Student: The target is a bacterial acyltransferase: MKLRIIAMEIISKIIRSIRMKSHQLQGYANIDKSVILESRLVLDKVYPQGIHIGENSLIASGTTILCHEHVKRDPIDPRNPWVTDTYIGKNCFIGVGSMILPGVRIGDEVIVGAATVVTKDVPSNSIVVGNPGRILDRKISMNSHAVLSEFDQN

The starting design is a 63-residue minibinder: MLKEFYKEMDEEYEEVFDLLEKLQEANKNGDDSPETDELMIQFVKAFAKLMASFERIELLESQ

Structure prediction before any mutation:
Amino acid sequence: MKLRIIAMEIISKIIRSIRMKSHQLQGYANIDKSVILESRLVLDKVYPQGIHIGENSLIASGTTILCHEHVKRDPIDPRNPWVTDTYIGKNCFIGVGSMILPGVRIGDEVIVGAATVVTKDVPSNSIVVGNPGRILDRKISMNSHAVLSEFDQN
Amino acid sequence: MLKEFYKEMDEEYEEVFDLLEKLQEANKNGDDSPETDELMIQFVKAFAKLMASFERIELLESQ
């Protein structure tokens, strides 16, 4: 058991590093190296450099982050998607299965609840939940990858 | 072609991560069964496959 645990810890660190390097090579140039990216993420492939994620943020499994849309169509050239930058600040926790829509600006120290669809900008030190996302009337403070205890008091 | 290699590597990463989660659960339960030993073998094999895919991509990107 001890040898198994040690091997698992070493391999885990290596695969996370490989994934971050792979994303950088694929053009995700604006995701800070300290960001934790979990599994089954859907990161925008049309405009990967449009994704900005600040230091020490955690993107939980199954999250979708978009930087393009086809809703507004140009009748002359509808093949061109509209691209825009999408921002997530420092020390954020983006909950499991969330969706961050194109052009959304999320500030620093934000919690996005599980399965939330963030449709509009979220100020720093906020909690957003639901579909469509609603900002709760509570201020929070977070540190690197920390779980917020104040979220549980509602 | 390079896009296909990235897709394959992403799938390999997900396999390694899924096995890691199963092994973490086995560790919490103190499970030293032969089934857990097999999971560990699968985990190391999946990791080797991911490493090979990443090395291939690094070589191609350096050209």
């Amino acid at each position: 058991m001890k040898l198994r645990i040690i091997a698992m810890e070493i391999i885990s660190k290596i695969i996370r590093s490989i994934r971050m390097k792979s994303h950088q090579l694929q053009g995700y140039a604006n995701i800070d190296k300290s960001v934790i990216l979990e599994s089954r993420l859907v990161l925008d492939k049309v405009y990967p450099q449009g994704i900005h994620i600040g230091e020490n943020s955690l993107i939980a499994s199954g999250t979708t982050i978009l930087c393009h849309e086809h809703v507004k169509r140009d009748p002359i050239d509808p093949r061109n998607p509209w691209v825009t930058d999408t921002y997530i600040g420092k020390n954020c926790f983006i909950g499991v299965g969330s969706m961050i829509l194109p052009g959304v600006r999320i500030g620093d120290e934000v919690i996005v609840g599980a399965a939330t669809v963030v449709t509009k900008d979220v100020p720093s030190n906020s909690i957003v939940v639901g579909n469509p996302g609603r900002i709760l009337d509570r201020k929070i403070s977070m540190n690197s990858h920390a779980v917020l205890s104040e979220f549980d008091q509602n | 072609m390079l896009k296909e290699f990235y897709k394959e590597m992403d799938e390999e990463y997900e396999e390694v991560f899924d096995l890691l989660e199963k092994l973490q659960e086995a560790n919490k339960n103190g499970d030293d069964s032969p089934e857990t030993d097999e999971l560990m073998i699968q985990f190391v094999k999946a990791f080797a496959k991911l490493m090979a895919s990443f090395e291939r991509i690094e070589l191609l990107e350096s050209q």

How does it sit?

Tutor: Every structure and outcome here is computed, with no measured binding behind it. The binder's two helices lay hydrophobic side chains along a target helix, covering its M8, I11, I15 and I18. The binder's connecting loop meets target R4, while binder E14 and D18 reach a target loop at R40.

Student: Give me a call on Q24R+N27E: keep, cut, or indifferent?

Tutor: Keep; predicted binding improves, making this the baseline. In helix 1, N27 hydrogen-bonds to target R4, whereas negatively charged E27 forms salt bridges with target K2 and R4. Binder Q24 only grazes target M8, but R24 pairs with target E9 and hydrogen-bonds to S12, albeit near the target's positive R16. Charge pairing probably helps, though neither swap is isolated.

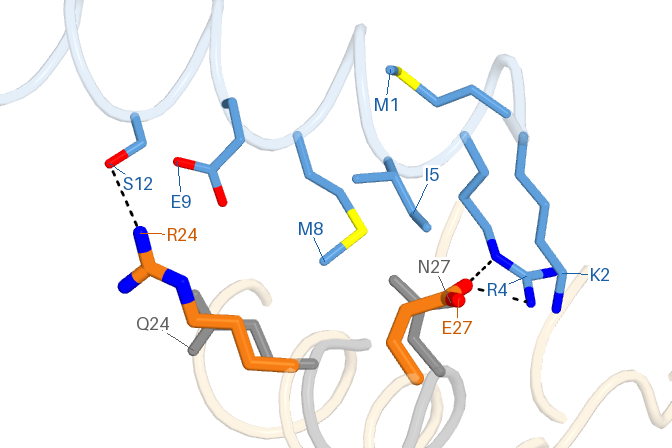
Q24R+N27E near target K2, R4, E9 and S12, with old side chains gray, new ones orange and target residues blue. Each close-up shows one of several predicted models, with close polar atoms joined by dashes; a bond that most other predictions lack is treated as absent in the text.

Student: Classify the effect of Y6F on binding: increased, decreased, or unchanged?

Tutor: Decreased, in the prediction. Without its hydroxyl, this helix 1 ring still rests on target Q26 and adds L25, so the contacts don't explain the loss.

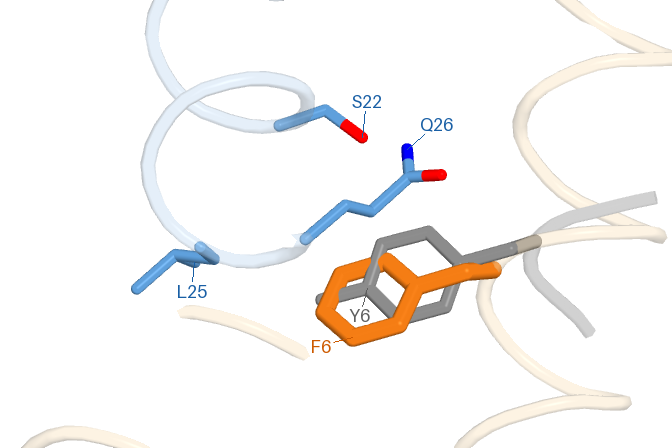
Y6F beside target L25 and Q26.

Student: Is the interaction likely to be reinforced by M9F?

Tutor: Yes, it is predicted to be, and F9 joins the baseline. Methionine touches only target S22, while the ring spans I18, R19 and S22, plausibly covering that stretch of target helix more fully.

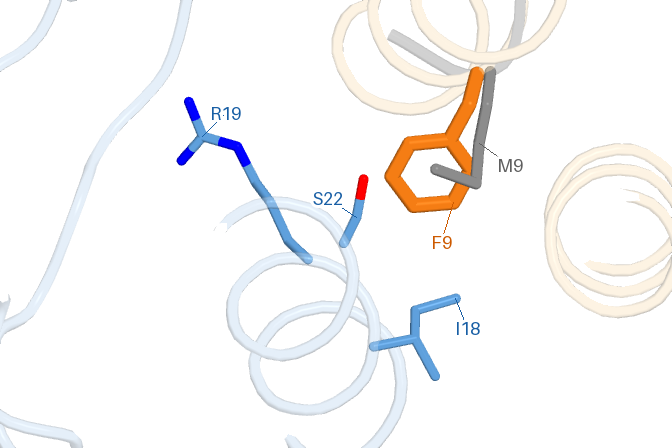
M9F beside target I18, R19 and S22.

Student: Rank F9Y+F47L against the baseline: which binds more strongly?

Tutor: The baseline, by a wide predicted margin. Y9 keeps target S22 but loses I18 and R19, and the smaller L47 in helix 2 gives up target I14. Either loss of packing could be responsible.

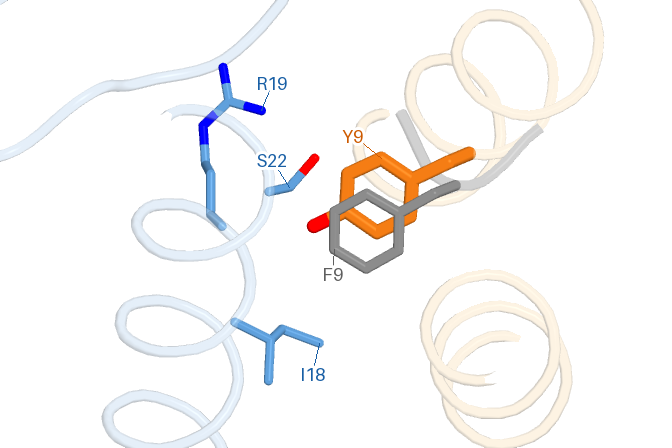
F9Y beside target I18, R19 and S22.

Student: Does M40F show enhanced affinity over the baseline?

Tutor: No, predicted affinity is comparable, so M40 stays. Both side chains lean on target R4, and the ring's extra contact with target A7 brings no evident benefit.

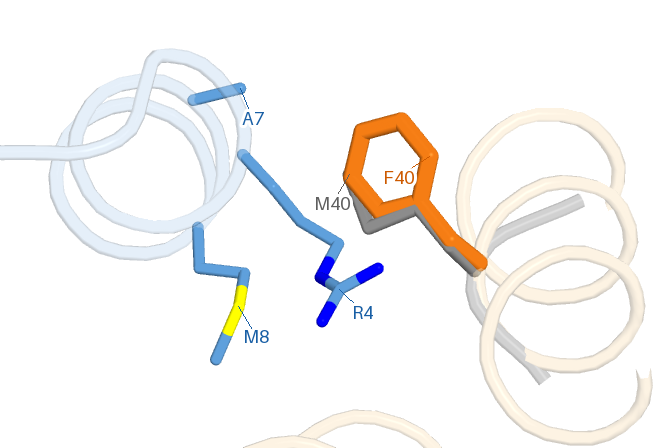
M40F near target R4 and A7.

Student: Keep, cut, or indifferent on Y6P+F9M+F17L+I57L?

Tutor: Cut; predicted binding is far worse, with no reliable placement. The swaps remove rings from target Q26, I18 and S39, and proline may disrupt helix 1. Binder I57 hardly reaches target L25 to begin with.

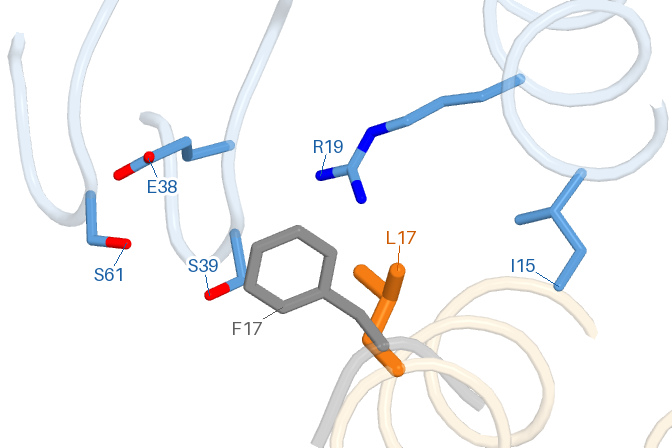
F17L near target E38 and S39.

Student: How would you classify binding after E14G+T36K?

Tutor: Sharply decreased, as modelled. Glycine largely gives up E14's packing against target R40 and may loosen helix 1. In helix 2, K36 replaces a marginal contact with a positive charge beside target R4, suggesting repulsion. The salt bridges to target K2 also vanish.

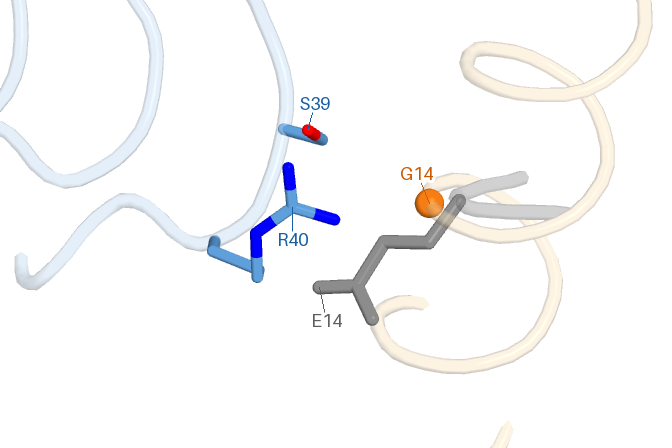
E14G beside target S39 and R40.

Student: Is R24Q+T36S+L50I+F54M likely to reinforce the interaction?

Tutor: No, it is predicted to undermine it. Q24 loses the hydrogen bond to target S12, and I50 loses target I15, while M54 keeps the ring's partners. S36 gains a hydrogen bond to target R4, but binder D32 loses its salt bridges. This round singles out no culprit.

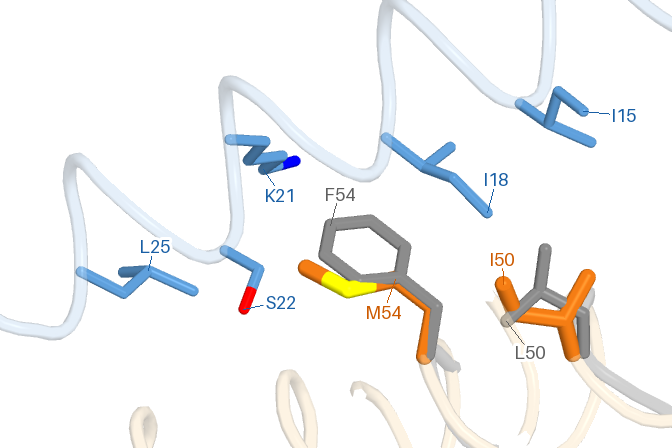
L50I+F54M along target I15, I18, K21 and S22.

Student: Which binds more strongly, R24K+D32L or the baseline?

Tutor: The baseline is predicted to be far stronger. K24 retains arginine's contacts and pairs with target E9. Suspicion falls more on the loop, where uncharged leucine cannot replace D32's salt bridges to target K2 and R4.

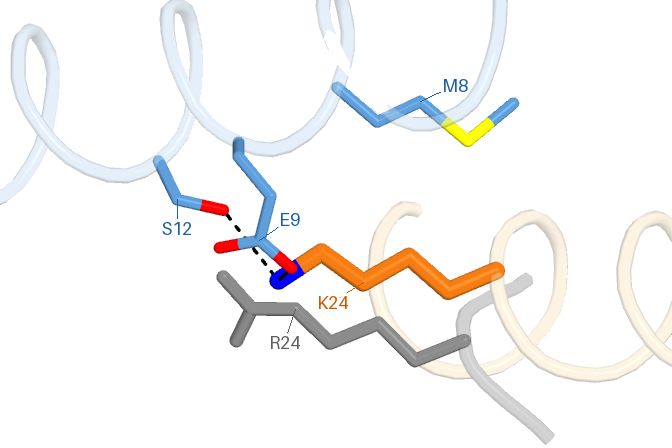
R24K near target M8, E9 and S12.

Student: Does D10N+F47Y+L50H+E61S enhance affinity?

Tutor: No, computed affinity is greatly diminished, and the binder's position is uncertain. Baseline F47 and L50 cover target I11, I14, I15 and I18, where burying polar groups is probably costly. Binder E61's contact with target L25 is also at stake; binder D10 has no regular partner.

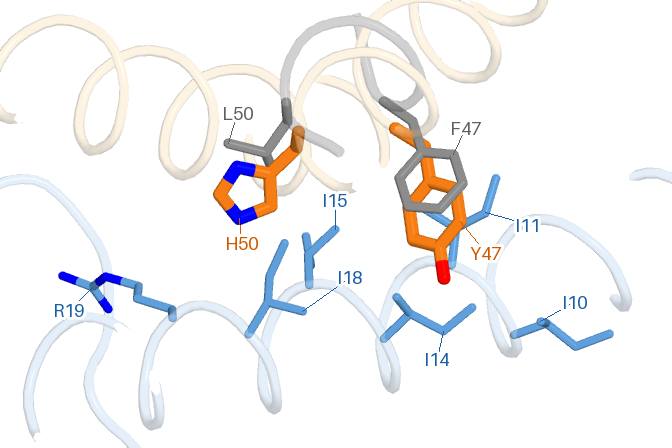
F47Y+L50H laid onto the earlier design's pose, near target I11, I14, I15 and I18.

Student: What's your call on E14L+E27Y?

Tutor: Cut; modelled binding worsens greatly. Y27 spreads over target M1, R4, I5 and M8 but forfeits glutamate's salt bridges. Position 14 shifts from target R40 to S39, and binder D18 loses its bridge to R40. Added packing seems a poor trade for charge pairing here.

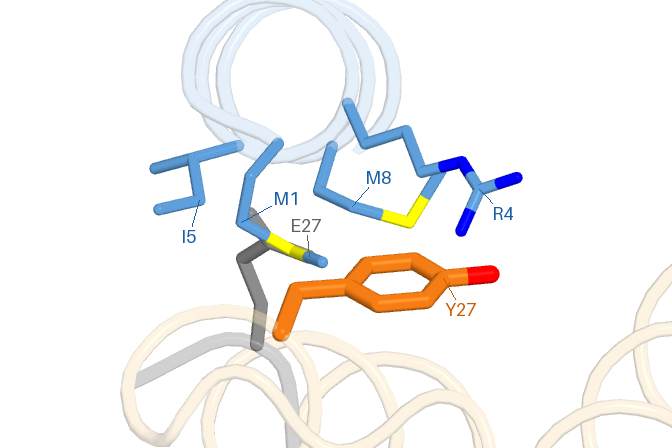
E27Y near target M1, R4, I5 and M8, with the old binder laid onto the new pose.

Student: Is binding increased, decreased, or unchanged with D18R+T36S?

Tutor: Predicted binding is decreased. Reversing D18's charge removes its salt bridge to target R40. S36 again hydrogen-bonds to target R4 while binder D32 loses that partner, hinting that they compete.

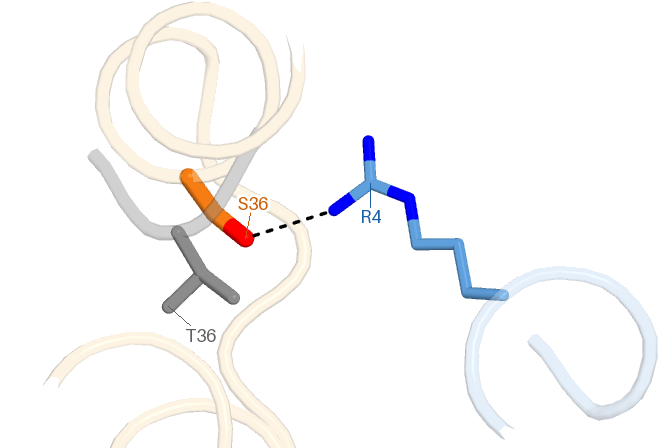
T36S beside target R4.

Student: Would L23R+D31Q reinforce the interaction?

Tutor: No, it is expected to weaken severely, and no dependable arrangement emerges. Baseline L23 rests on target M8, a greasy spot that probably suits arginine poorly. Loop residue D31 holds target R4 through its backbone, so that swap's part is unclear.

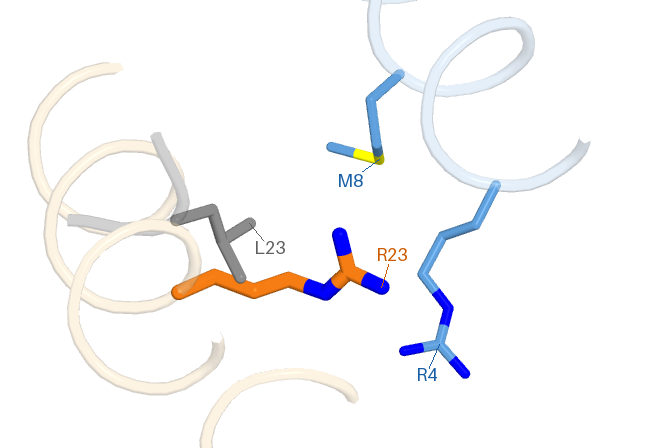
L23R near target R4 and M8.

Student: Rank Y6F+E14D+K28R+E55A against the baseline.

Tutor: The variant is predicted stronger and becomes the baseline. The shorter D14 keeps target R40, hydrogen-bonds to its backbone and adds target S39, to which binder D18 now hydrogen-bonds. F6 adds target L25; binder positions 28 and 55 make no lasting contact before or after. Since Y6F alone fares worse, a closer fit at the target loop is a plausible, unproven explanation.

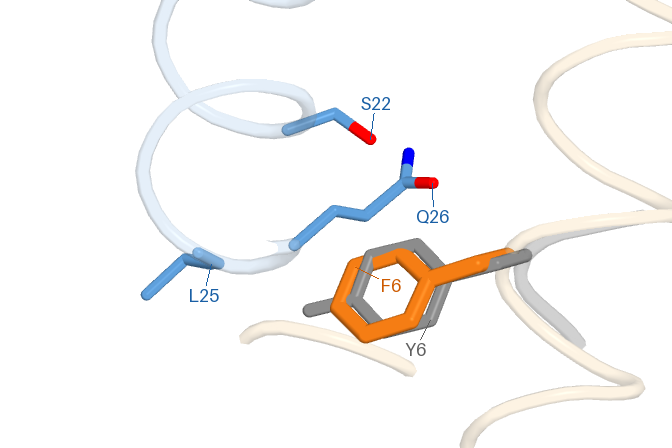
Y6F near target S22, L25 and Q26.

Student: Does F6L+Y13R improve on that affinity?

Tutor: No, predicted affinity falls steeply, without a trustworthy pose. Baseline Y13 lies against target I15 and R19 and hydrogen-bonds to the backbone of target L37. Arginine there may be repelled by R19, while L6 offers target L25 and Q26 less surface.

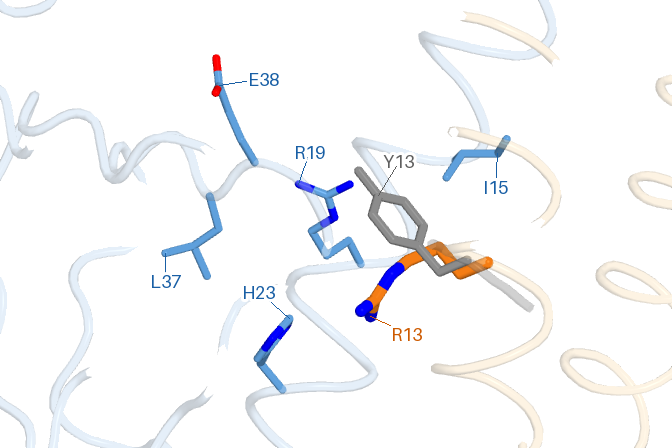
Y13R near target I15, R19 and L37.

Student: Keep, cut, or indifferent on D10H+L20M+L23W+R24F?

Tutor: Cut; computed binding is much worse. H10 turns glancing contacts into hydrogen bonds with target S22 and Q26, but M20 loses target M8 and F24 cannot hydrogen-bond to target S12. With W23 and F24 both against target M8, crowding is possible.

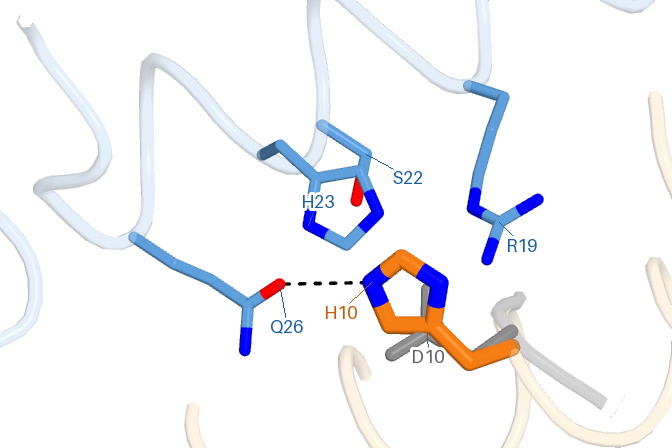
D10H near target S22, H23 and Q26.

Student: Classify the effect of F6E+V16L.

Tutor: Binding is predicted to decrease. E6 keeps target Q26 but loses L25, which probably prefers a nonpolar neighbor. L16 meets target I15 just as valine does, though it could still share the blame.

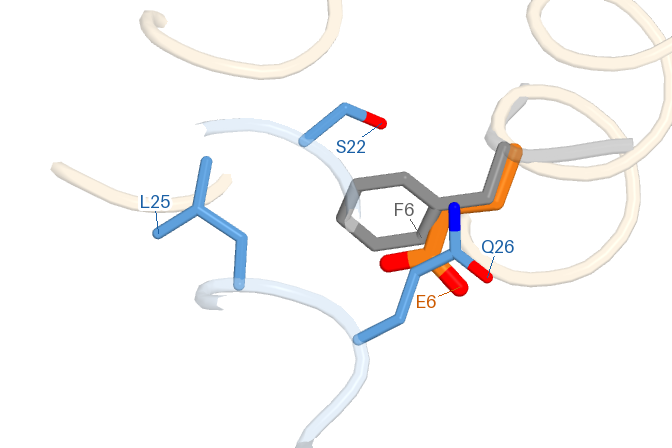
F6E beside target L25 and Q26.

Student: Is D14N+F54G likely to reinforce things?

Tutor: No, the modelled interaction is badly undermined. N14 preserves aspartate's contacts, so G54 is the likelier cause: it strips a ring from target I18 and K21 and may destabilize helix 2. Binder D32's salt bridges go too.

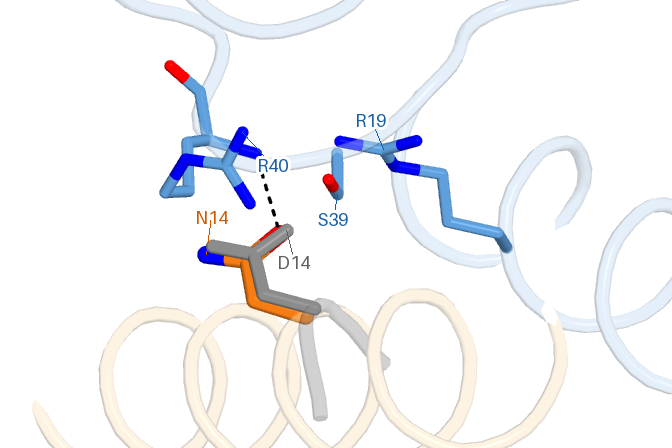
D14N beside target S39 and R40.

Student: How does R24K+D31F rank against the baseline?

Tutor: The baseline binds far more strongly, by prediction. K24 keeps target S12 and adds M8 and E9, while F31 loses aspartate's faint touch on target R4. Neighboring binder D32 loses its salt bridges, perhaps because the loop rearranges. Both rounds with R24K fare badly, so lysine isn't cleared either.

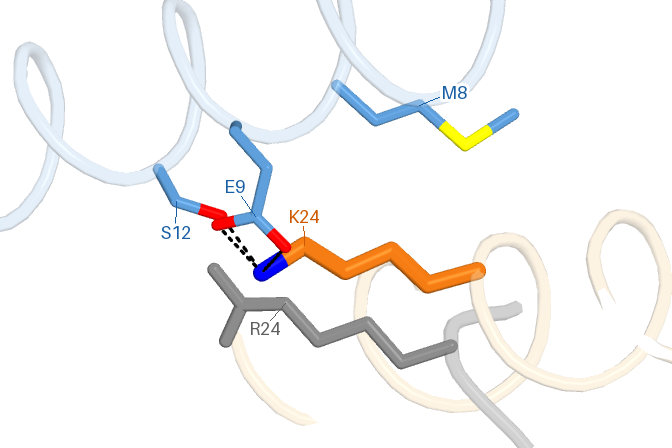
R24K beside target M8, E9 and S12.

Student: Which design comes out best overall?

Tutor: The one carrying Y6F+M9F+E14D+Q24R+N27E+K28R+E55A: MLKEFFKEFDEEYDEVFDLLEKLREAERNGDDSPETDELMIQFVKAFAKLMASFARIELLESQ

It is predicted to bind far better than the start, with a confidently modelled interface.

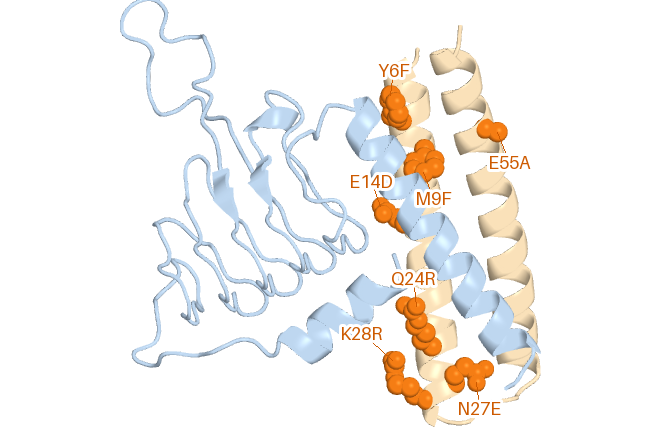
The final complex, with the target pale blue, the binder pale orange and side chains that differ from the start as orange spheres.

Student: So what does this target want from a binder?

Tutor: The predictions favor hydrophobic cover along the target helix: binder L20, L23 and F43 around target M8, and binder F47, L50 and F54 over the target's isoleucines. Phenylalanine at binder position 9 is the one gain traced to a single swap, and nearby Y13 supplies both a ring and a hydrogen bond.

Around that core, they favor acids facing the target's positive charges: binder E27 and D32 at target K2 and R4, and binder D14 and D18 at target R40. Binder R24 adds a hydrogen bond to target S12.

Judging mostly from combined swaps, they disfavor shrinking the core rings, adding polar groups to the core, putting glycine or proline in the helices, facing target R4 or R40 with positive charge, and placing hydrophobic residues at binder loop positions 31 and 32.